Designing a minibinder for a Flavobacteriales adenylate cyclase

An isoleucine on an exposed strand marked this site on the adenylate cyclase, offering its backbone for pairing between a helix and a tryptophan-bearing loop. All the structures and binding effects that follow came from computer prediction, not from experiment.

Target: MKEIERKYLVTDEILHVIKYLQSKKIEQGYISNIDGKTVRVRTKGEKGYLTIKGKTVGISRDEFEYEIPFSDAKHLLTDFCSKVLEKERYDIIIGEKKWEIDVFHGKLEGLIIAEIELESETEEYSLPDWIQKDVSDDPQYYNSNLIEKE

Starting binder, 73 residues: GPLNLTKEEYKEFVKSVPGEVVKKVFKKKVVEVDGKYYQKGYVAVLQIDENGEPILRVYLVNVLLTEEEAAAQ

Structure prediction before any mutation:
């Protein structure tokens, strides 16, 4: 099944827009990322998750996600992950489409990414002026590369 | 796409939109749609989603200018 998503850099104007919302805090890290198999820990708001993804075979990849106690997720992130990506996620709706605005912290401080999931590659949608460069196909903005940034 | 509104329609929109209007912004930028000139803007409205969680809806609006107003930009 095809997932279609676009990512954009944004101007600082977005901060004046999202200040009326509470974010969900996200922390994530990888316990293992070897031979295309990943073990990821994530906290989102007050919930923790452990996600295991298998190697891609053809057009499919096994995925197993488990909600785990929040305190366990925090412990795993602290002691079992060498790098932790920190961000706050805000949900907004523009022109009937849901956007996720991620405000990054820590080593990625200053980075803000807007993401939208689309129904098709040709779907049209409106962009406010504070939505800027499309970085969907820029490898430096892939989650796996962002987390490695020093 | 953006709501193309007269000034009176914009006033009515702001009064009638469900939720709390938290921000109204108009840009200096003027756009032409079907031979008419509009000032670009947006209205941010704090609403409650289907799960009872706060969400912000951003309405992109274009508010119709008179020819005099468009020329003054």
């Amino acid at each position: 099944m095809k997932e279609i998503e676009r990512k954009y850099l944004v101007t600082d104007e977005i901060l004046h827009v999202i200040k009326y919302l509470q974010s969900k805090k996200i922390e994530q890290g990888y316990i293992s990322n070897i031979d295309g198999k990943t073990v990821r820990v994530r906290t989102k708001g007050e919930k923790g998750y452990l996600t295991i993804k298998g190697k891609t075979v053809g057009i499919s990849r096994d995925e197993f996600e488990y909600e785990i106690p929040f305190s366990d997720a925090k412990h795993l992130l602290t002691d079992f992950c060498s790098k932790v990506l920190e961000k706050e996620r805000y949900d907004i709706i523009i022109g009937e489409k849901k956007w996720e605005i991620d405000v990054f912290h820590g080593k990625l401080e200053g980075l803000i990414i807007a993401e939208i999931e689309l129904e098709s590659e040709t779907e049209e949608y409106s962009l406010p002026d504070w939505i800027q460069k499309d970085v969907s196909d820029d490898p430096q903005y892939y989650n796996s590369n962002l987390i490695e940034k020093e | 796409g953006p709501l193309n509104l007269t000034k009176e329609e914009y006033k009515e929109f702001v009064k009638s939109v469900p939720g709390e209007v938290v921000k109204k912004v108009f840009k200096k930028k003027v756009v032409e749609v079907d031979g008419k000139y509009y000032q670009k803007g947006y209205v941010a409205v704090l609403q409650i989603d289907e799960n009872g969680e706060p969400i912000l809806r951003v309405y992109l609006v274009n508010v119709l200018l008179t020819e005099e107003e468009a020329a003054a930009q």

The binder's fifth strand lay along that isoleucine, the target's Ile93, while its second and fourth strands faced the helix carrying Glu13, Val17 and Tyr20. Each design was built from the best so far, the working design.

Design 1. Tyr42 to Phe, Leu56 to Arg, Arg57 to Ser and Val58 to Ser brought a large predicted loss. No reliable binding arrangement emerged. Leu56 and Val58, on the fifth strand, had covered the target's Val17, Leu21, Ile92 and Ile94, an oily surface that probably suited polar replacements poorly. Phe42 also lacked the hydroxyl for bonding to the target's Glu13.

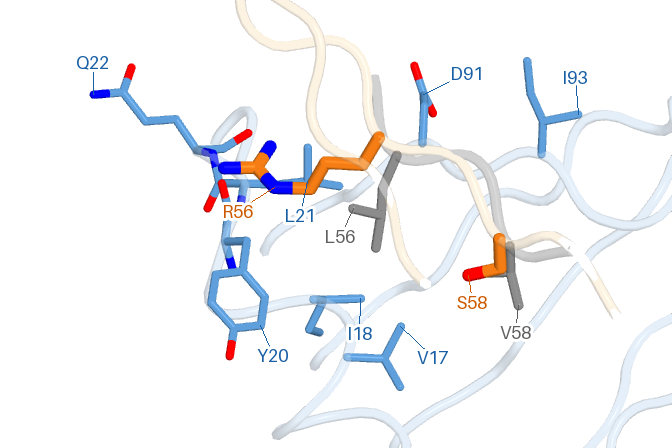
Leu56 to Arg and Val58 to Ser, overlaid on the earlier pose near target Val17, Leu21 and Ile93, with old side chains gray, new ones orange and target residues blue. These views use one predicted model apiece and draw its polar contacts as dashes; only those that persist from model to model count as bonds in the text.

Design 2. With Lys23 to Val, Leu46 to Lys, Ile55 to Val and Leu60 to Pro, the modelled interaction got weaker. Position 23 moved from the target's His16 to Tyr20, Lys46 remained peripheral, and Val55 still met Ile93. Pro60 kept the target's Ile94 but lost Ser126 and Pro128, a plausible cause, especially as proline fits strands badly.

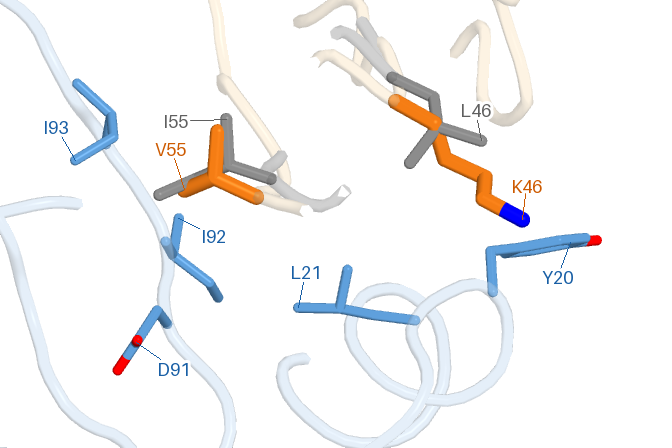
Ile55 to Val and Leu46 to Lys, with target Tyr20, Leu21, Asp91 and Ile93.

Design 3. Val58 to Ile left predicted binding about unchanged. The longer side chain reached the target's Val17, keeping Ile94 and the backbone bond to Ile93. The binder's Leu60 slipped off Ser126, perhaps cancelling the benefit.

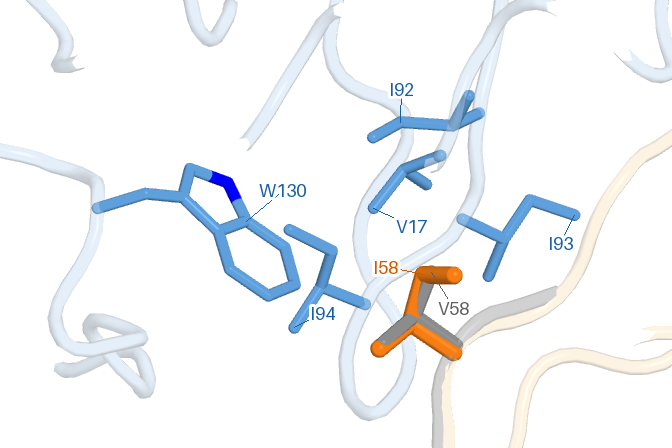
Val58 to Ile among target Val17, Ile94 and Trp130.

Design 4. Lys27 to His and Leu46 to Phe made the binder less likely to bind, by the model. Lys27, in a loop, had formed a salt bridge with the target's Glu13, whereas the mostly neutral histidine rested against Asp129. Phe46's firmer contact with the target's Leu21 apparently did not compensate.

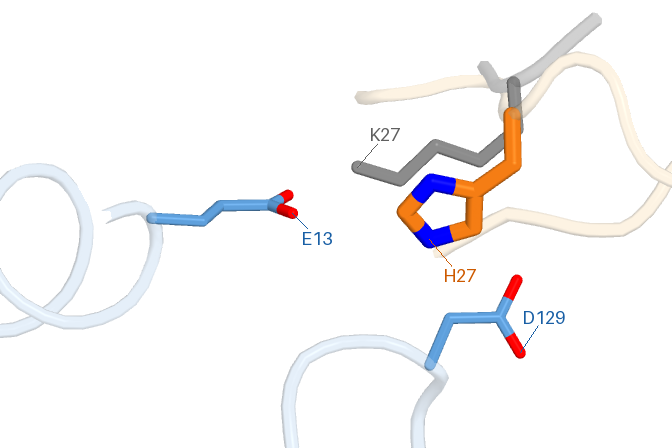
Lys27 to His beside target Glu13 and Asp129.

Design 5. Lys40 to Asn, Leu46 to Tyr, Ile55 to Lys and Val58 to Lys produced a large predicted loss. The binder could not be placed with confidence. Asn40 could not keep the salt bridge to the target's Asp129, and lysines replaced the hydrophobic partners of Ile93 and Ile94. Any of these could have contributed.

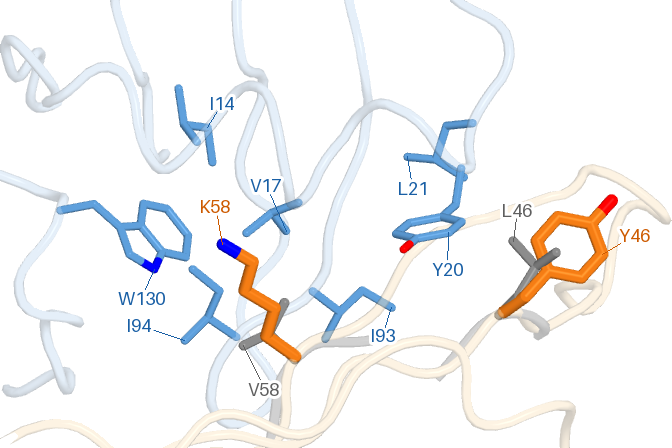
Val58 to Lys and Leu46 to Tyr, overlaid on the earlier pose near target Tyr20, Leu21 and Ile94.

Design 6. Lys23 to Ser made no clear difference to the modelled interaction. This second-strand position left the target's His16 and only grazed Tyr20. Elsewhere the binder's Tyr42 lost Glu13 and its Val58 lost Ile94, while its Gly1 and Lys27 gained polar links to Ser126 and Asp129. Lys23 seemed dispensable.

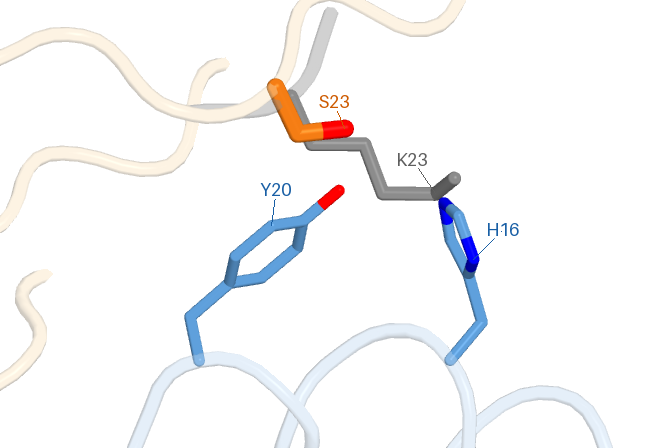
Lys23 to Ser near target His16 and Tyr20.

Design 7. After Gly1 to Tyr, Val22 to Phe, Ile55 to Lys and Leu56 to Ile, the modelled interaction got much weaker. Val22 had lain against the target's Tyr20 and bonded to it through the backbone; the bulkier phenylalanine did neither. Ile56 lost the target's Val17, while positions 1 and 55 changed little in their contacts. A loosened hold on the helix may explain the result.

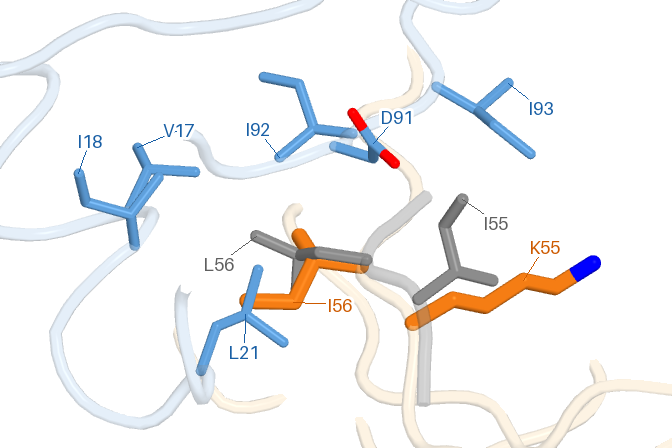
Leu56 to Ile and Ile55 to Lys, with target Val17, Leu21, Ile92 and Ile93.

Design 8. Leu46 to Val and Leu56 to Lys left the binder far less likely to bind, by the model. Its position became uncertain. Leu46 had only skimmed the target, so the likelier cause was a charge introduced among the target's Val17, Leu21 and Ile92.

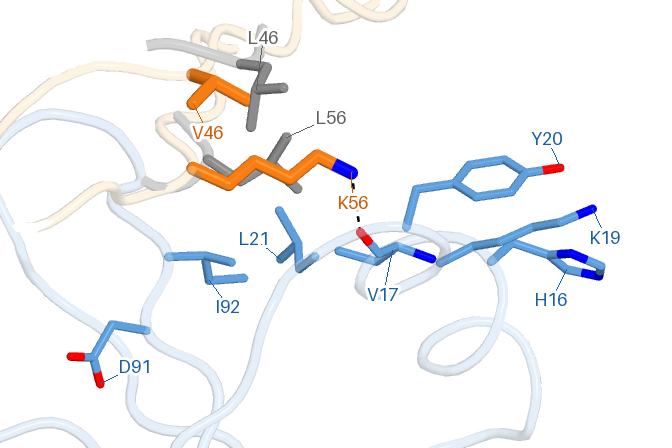
Leu56 to Lys and Leu46 to Val near target Val17, Tyr20 and Leu21.

Design 9. Lys27 to Leu, Leu46 to Tyr, Leu56 to Phe and Arg57 to Glu gave a large predicted loss. Leu27 could not form the salt bridge to the target's Glu13, Tyr46 found no lasting partner, and Glu57 stayed against Ile93. Phe56 exchanged the target's Val17 and Ile92 for Gln22, suggesting that the ring fitted poorly. The whole binder shifted, and new salt bridges did not offset lost contacts at its Val22 and Leu60.

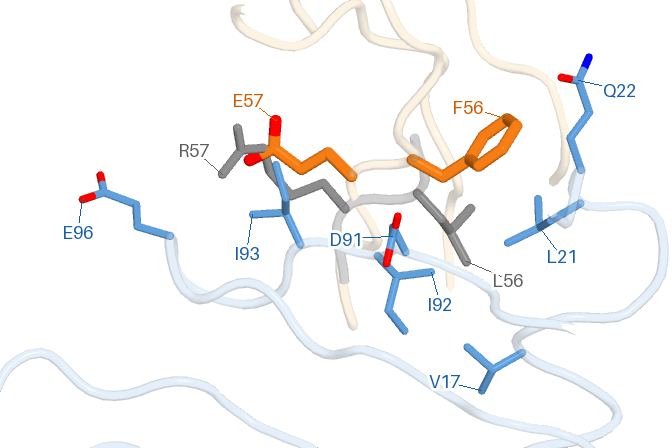
Leu56 to Phe and Arg57 to Glu, with target Leu21, Gln22 and Ile93.

Design 10. Lys27 to Arg, Lys29 to Gly, Leu56 to Phe and Val58 to Lys greatly weakened the modelled interaction. No dependable complex was predicted. Arg27 preserved the charge and Lys29 had been marginal, so suspicion fell on the ring and the charge facing the target's hydrophobic patch around Ile92 and Ile94.

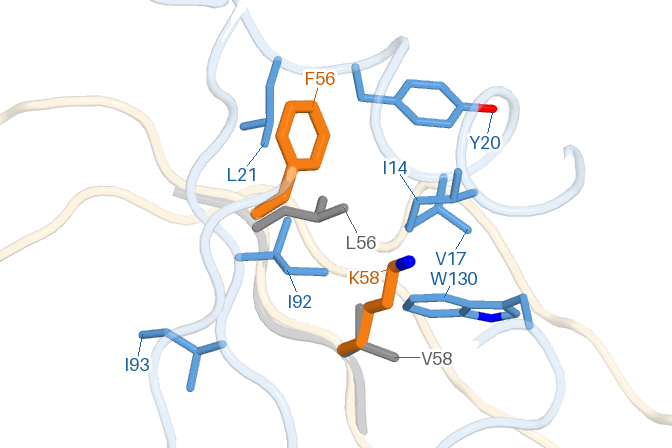
Leu56 to Phe and Val58 to Lys, overlaid on the earlier pose near target Val17, Leu21 and Ile92.

Design 11. Pro54 to Phe and Val58 to Leu resulted in a predicted loss. Position 54 still only brushed the target's Leu21, while Leu58 added contacts with Val17 and Trp130. However, the binder's Leu60 lost Ser126, and its Lys23 approached the target's like-charged Lys19. The extra bulk may have nudged the binder out of place.

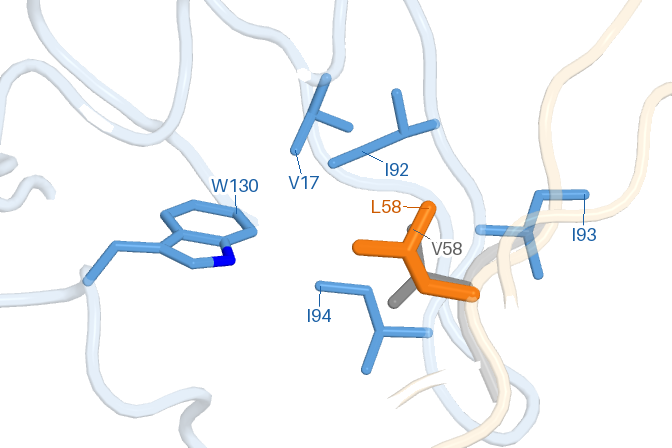
Val58 to Leu among target Val17, Ile94 and Trp130.

Design 12. Leu60 to Tyr alone made the modelled interaction much weaker. Tyrosine kept the target's Ile94 and hydrogen-bonded to Trp130, but left Ser126 and Pro128. The binder's Lys40 and Tyr42 also lost their links to Asp129 and Glu13. The ring seemed too large for this spot, disturbing more than it added.

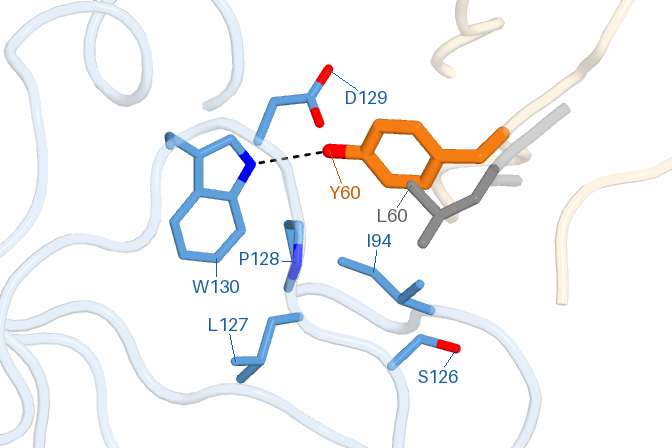
Leu60 to Tyr beside target Ile94, Pro128 and Trp130.

Design 13. Lys27 to Tyr and Leu56 to Val yielded a predicted gain. Tyr27 replaced the salt bridge to the target's Glu13 with a hydrogen bond. Val56 gave up the target's Val17 and Ile92 but kept Leu21 and the backbone bond to Ile93, and the binder's Arg57 and Val58 gained bonds to Gly95's backbone. Longer strand pairing may have helped, though neither edit was tested alone. This became the working design.

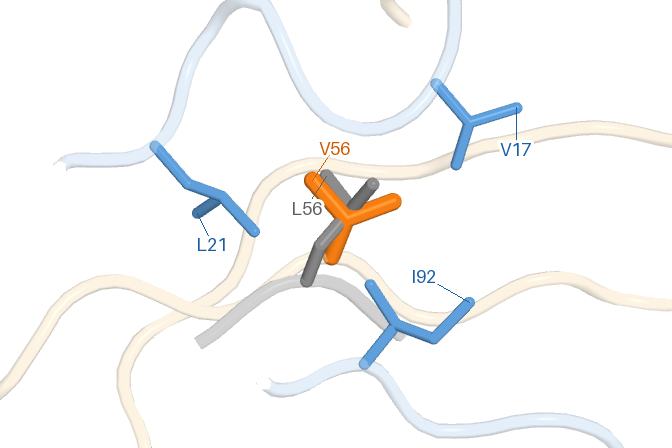
Leu56 to Val near target Val17, Leu21 and Ile92.

Design 14. With Pro2 to Gly, Val25 to Arg, Ile55 to Trp and Leu60 to Trp, the binder was far less likely to bind, by the model. It found no convincing placement. Positions 2 and 25 had been peripheral, but Ile55 had lain along the target's strand and Leu60 against its Ile94 and Pro128. Tryptophan probably crowded one or both spots.

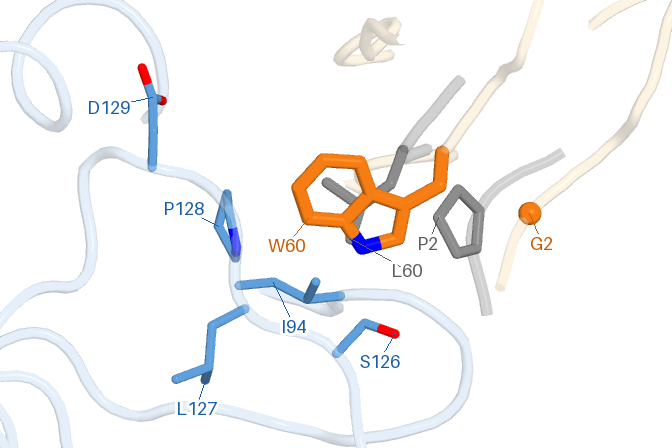
Leu60 to Trp and Pro2 to Gly near target Ile94, Ser126 and Pro128.

Design 15. Lys23 to Glu made the modelled interaction stronger. Lysine had scarcely reached the target's His16; glutamate formed a salt bridge with Lys19 and both hydrogen-bonded to and rested against Tyr20. Since serine had changed little in the starting binder, these new contacts probably mattered more than removing the lysine. Glu23 was carried forward.

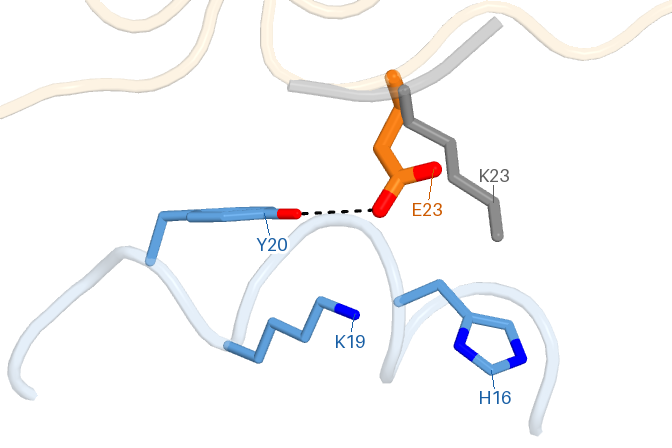
Lys23 to Glu with target His16, Lys19 and Tyr20.

Design 16. Phe26 to Ile, Val33 to Ile, Ala44 to Leu and Val56 to Leu led to a predicted gain. On the fourth strand, Leu44 reached the target's Val17 and Tyr20, where alanine had made no lasting contact. The restored Leu56 regained the target's Ile92, while positions 26 and 33 stayed off the interface. Fuller hydrophobic coverage plausibly outweighed the loss of Glu23's salt bridge, and all four edits joined the working design.

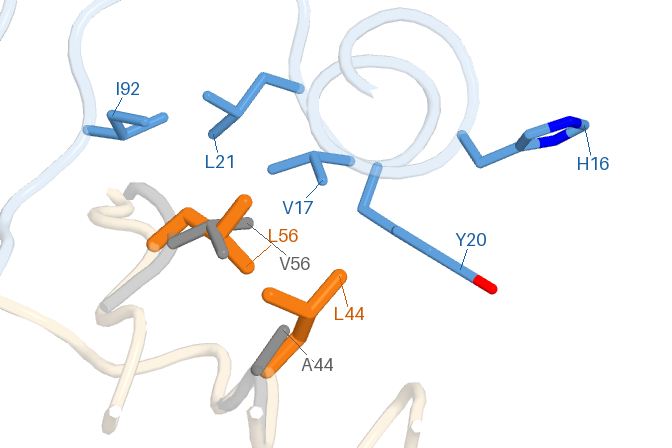
Val56 to Leu and Ala44 to Leu against target Val17, Tyr20, Leu21 and Ile92.

Design 17. Val58 to Ile, in this new setting, weakened the modelled interaction. Isoleucine added the target's Val17 and Trp130, but the binder's Tyr42 lost its contact with Trp130. With Leu44 now also against Val17, there may have been less room for an edit that had been neutral earlier.

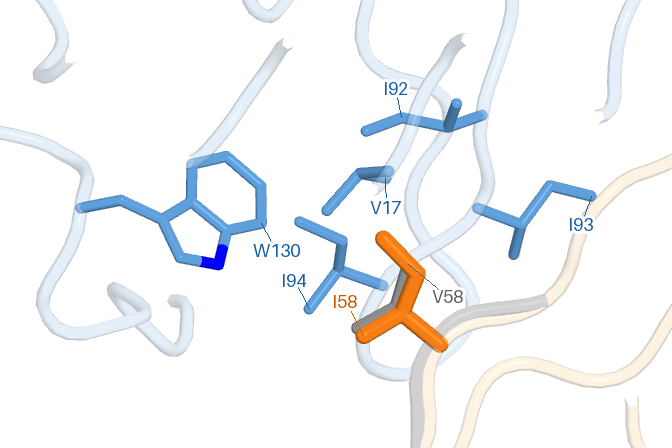
Val58 to Ile with target Val17, Ile92, Ile94 and Trp130.

Design 16 was the best overall, with a confidently modelled interface and a large predicted gain over the start. It carried Lys23 to Glu, Phe26 to Ile, Lys27 to Tyr, Val33 to Ile and Ala44 to Leu.

Final binder: GPLNLTKEEYKEFVKSVPGEVVEKVIYKKVVEIDGKYYQKGYVLVLQIDENGEPILRVYLVNVLLTEEEAAAQ

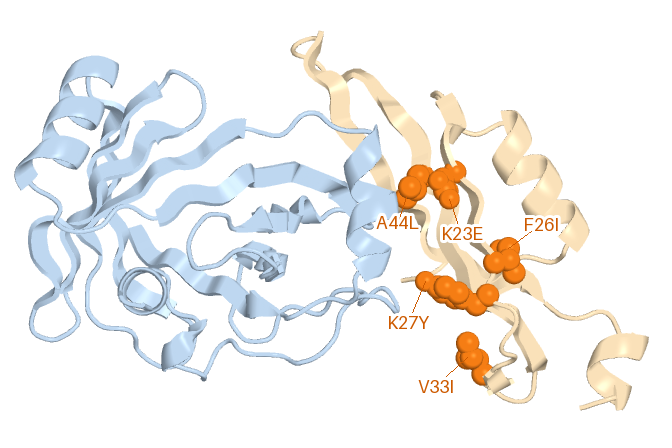
The final complex, with the target pale blue, the binder pale orange and side chains that differ from the start as orange spheres.

For this target, the predictions favored a binder strand paired with Ile93 and lined with moderately sized aliphatic side chains: Leu56 against the target's Val17, Leu21 and Ile92, Val58 against Ile92 and Ile94, and Leu60 against Ile94, Ser126 and Pro128. The binder's Val22 and Leu44 extended this coverage along the helix. At the rim, the favored design had polar partners: Glu23 for the target's Tyr20, Tyr27 and Tyr42 for Glu13, and Lys40 for Asp129. The predictions argued against charges at binder positions 56 and 58, aromatic rings at 56 and 60, and extra bulk at 58, although much of that evidence came from combined edits.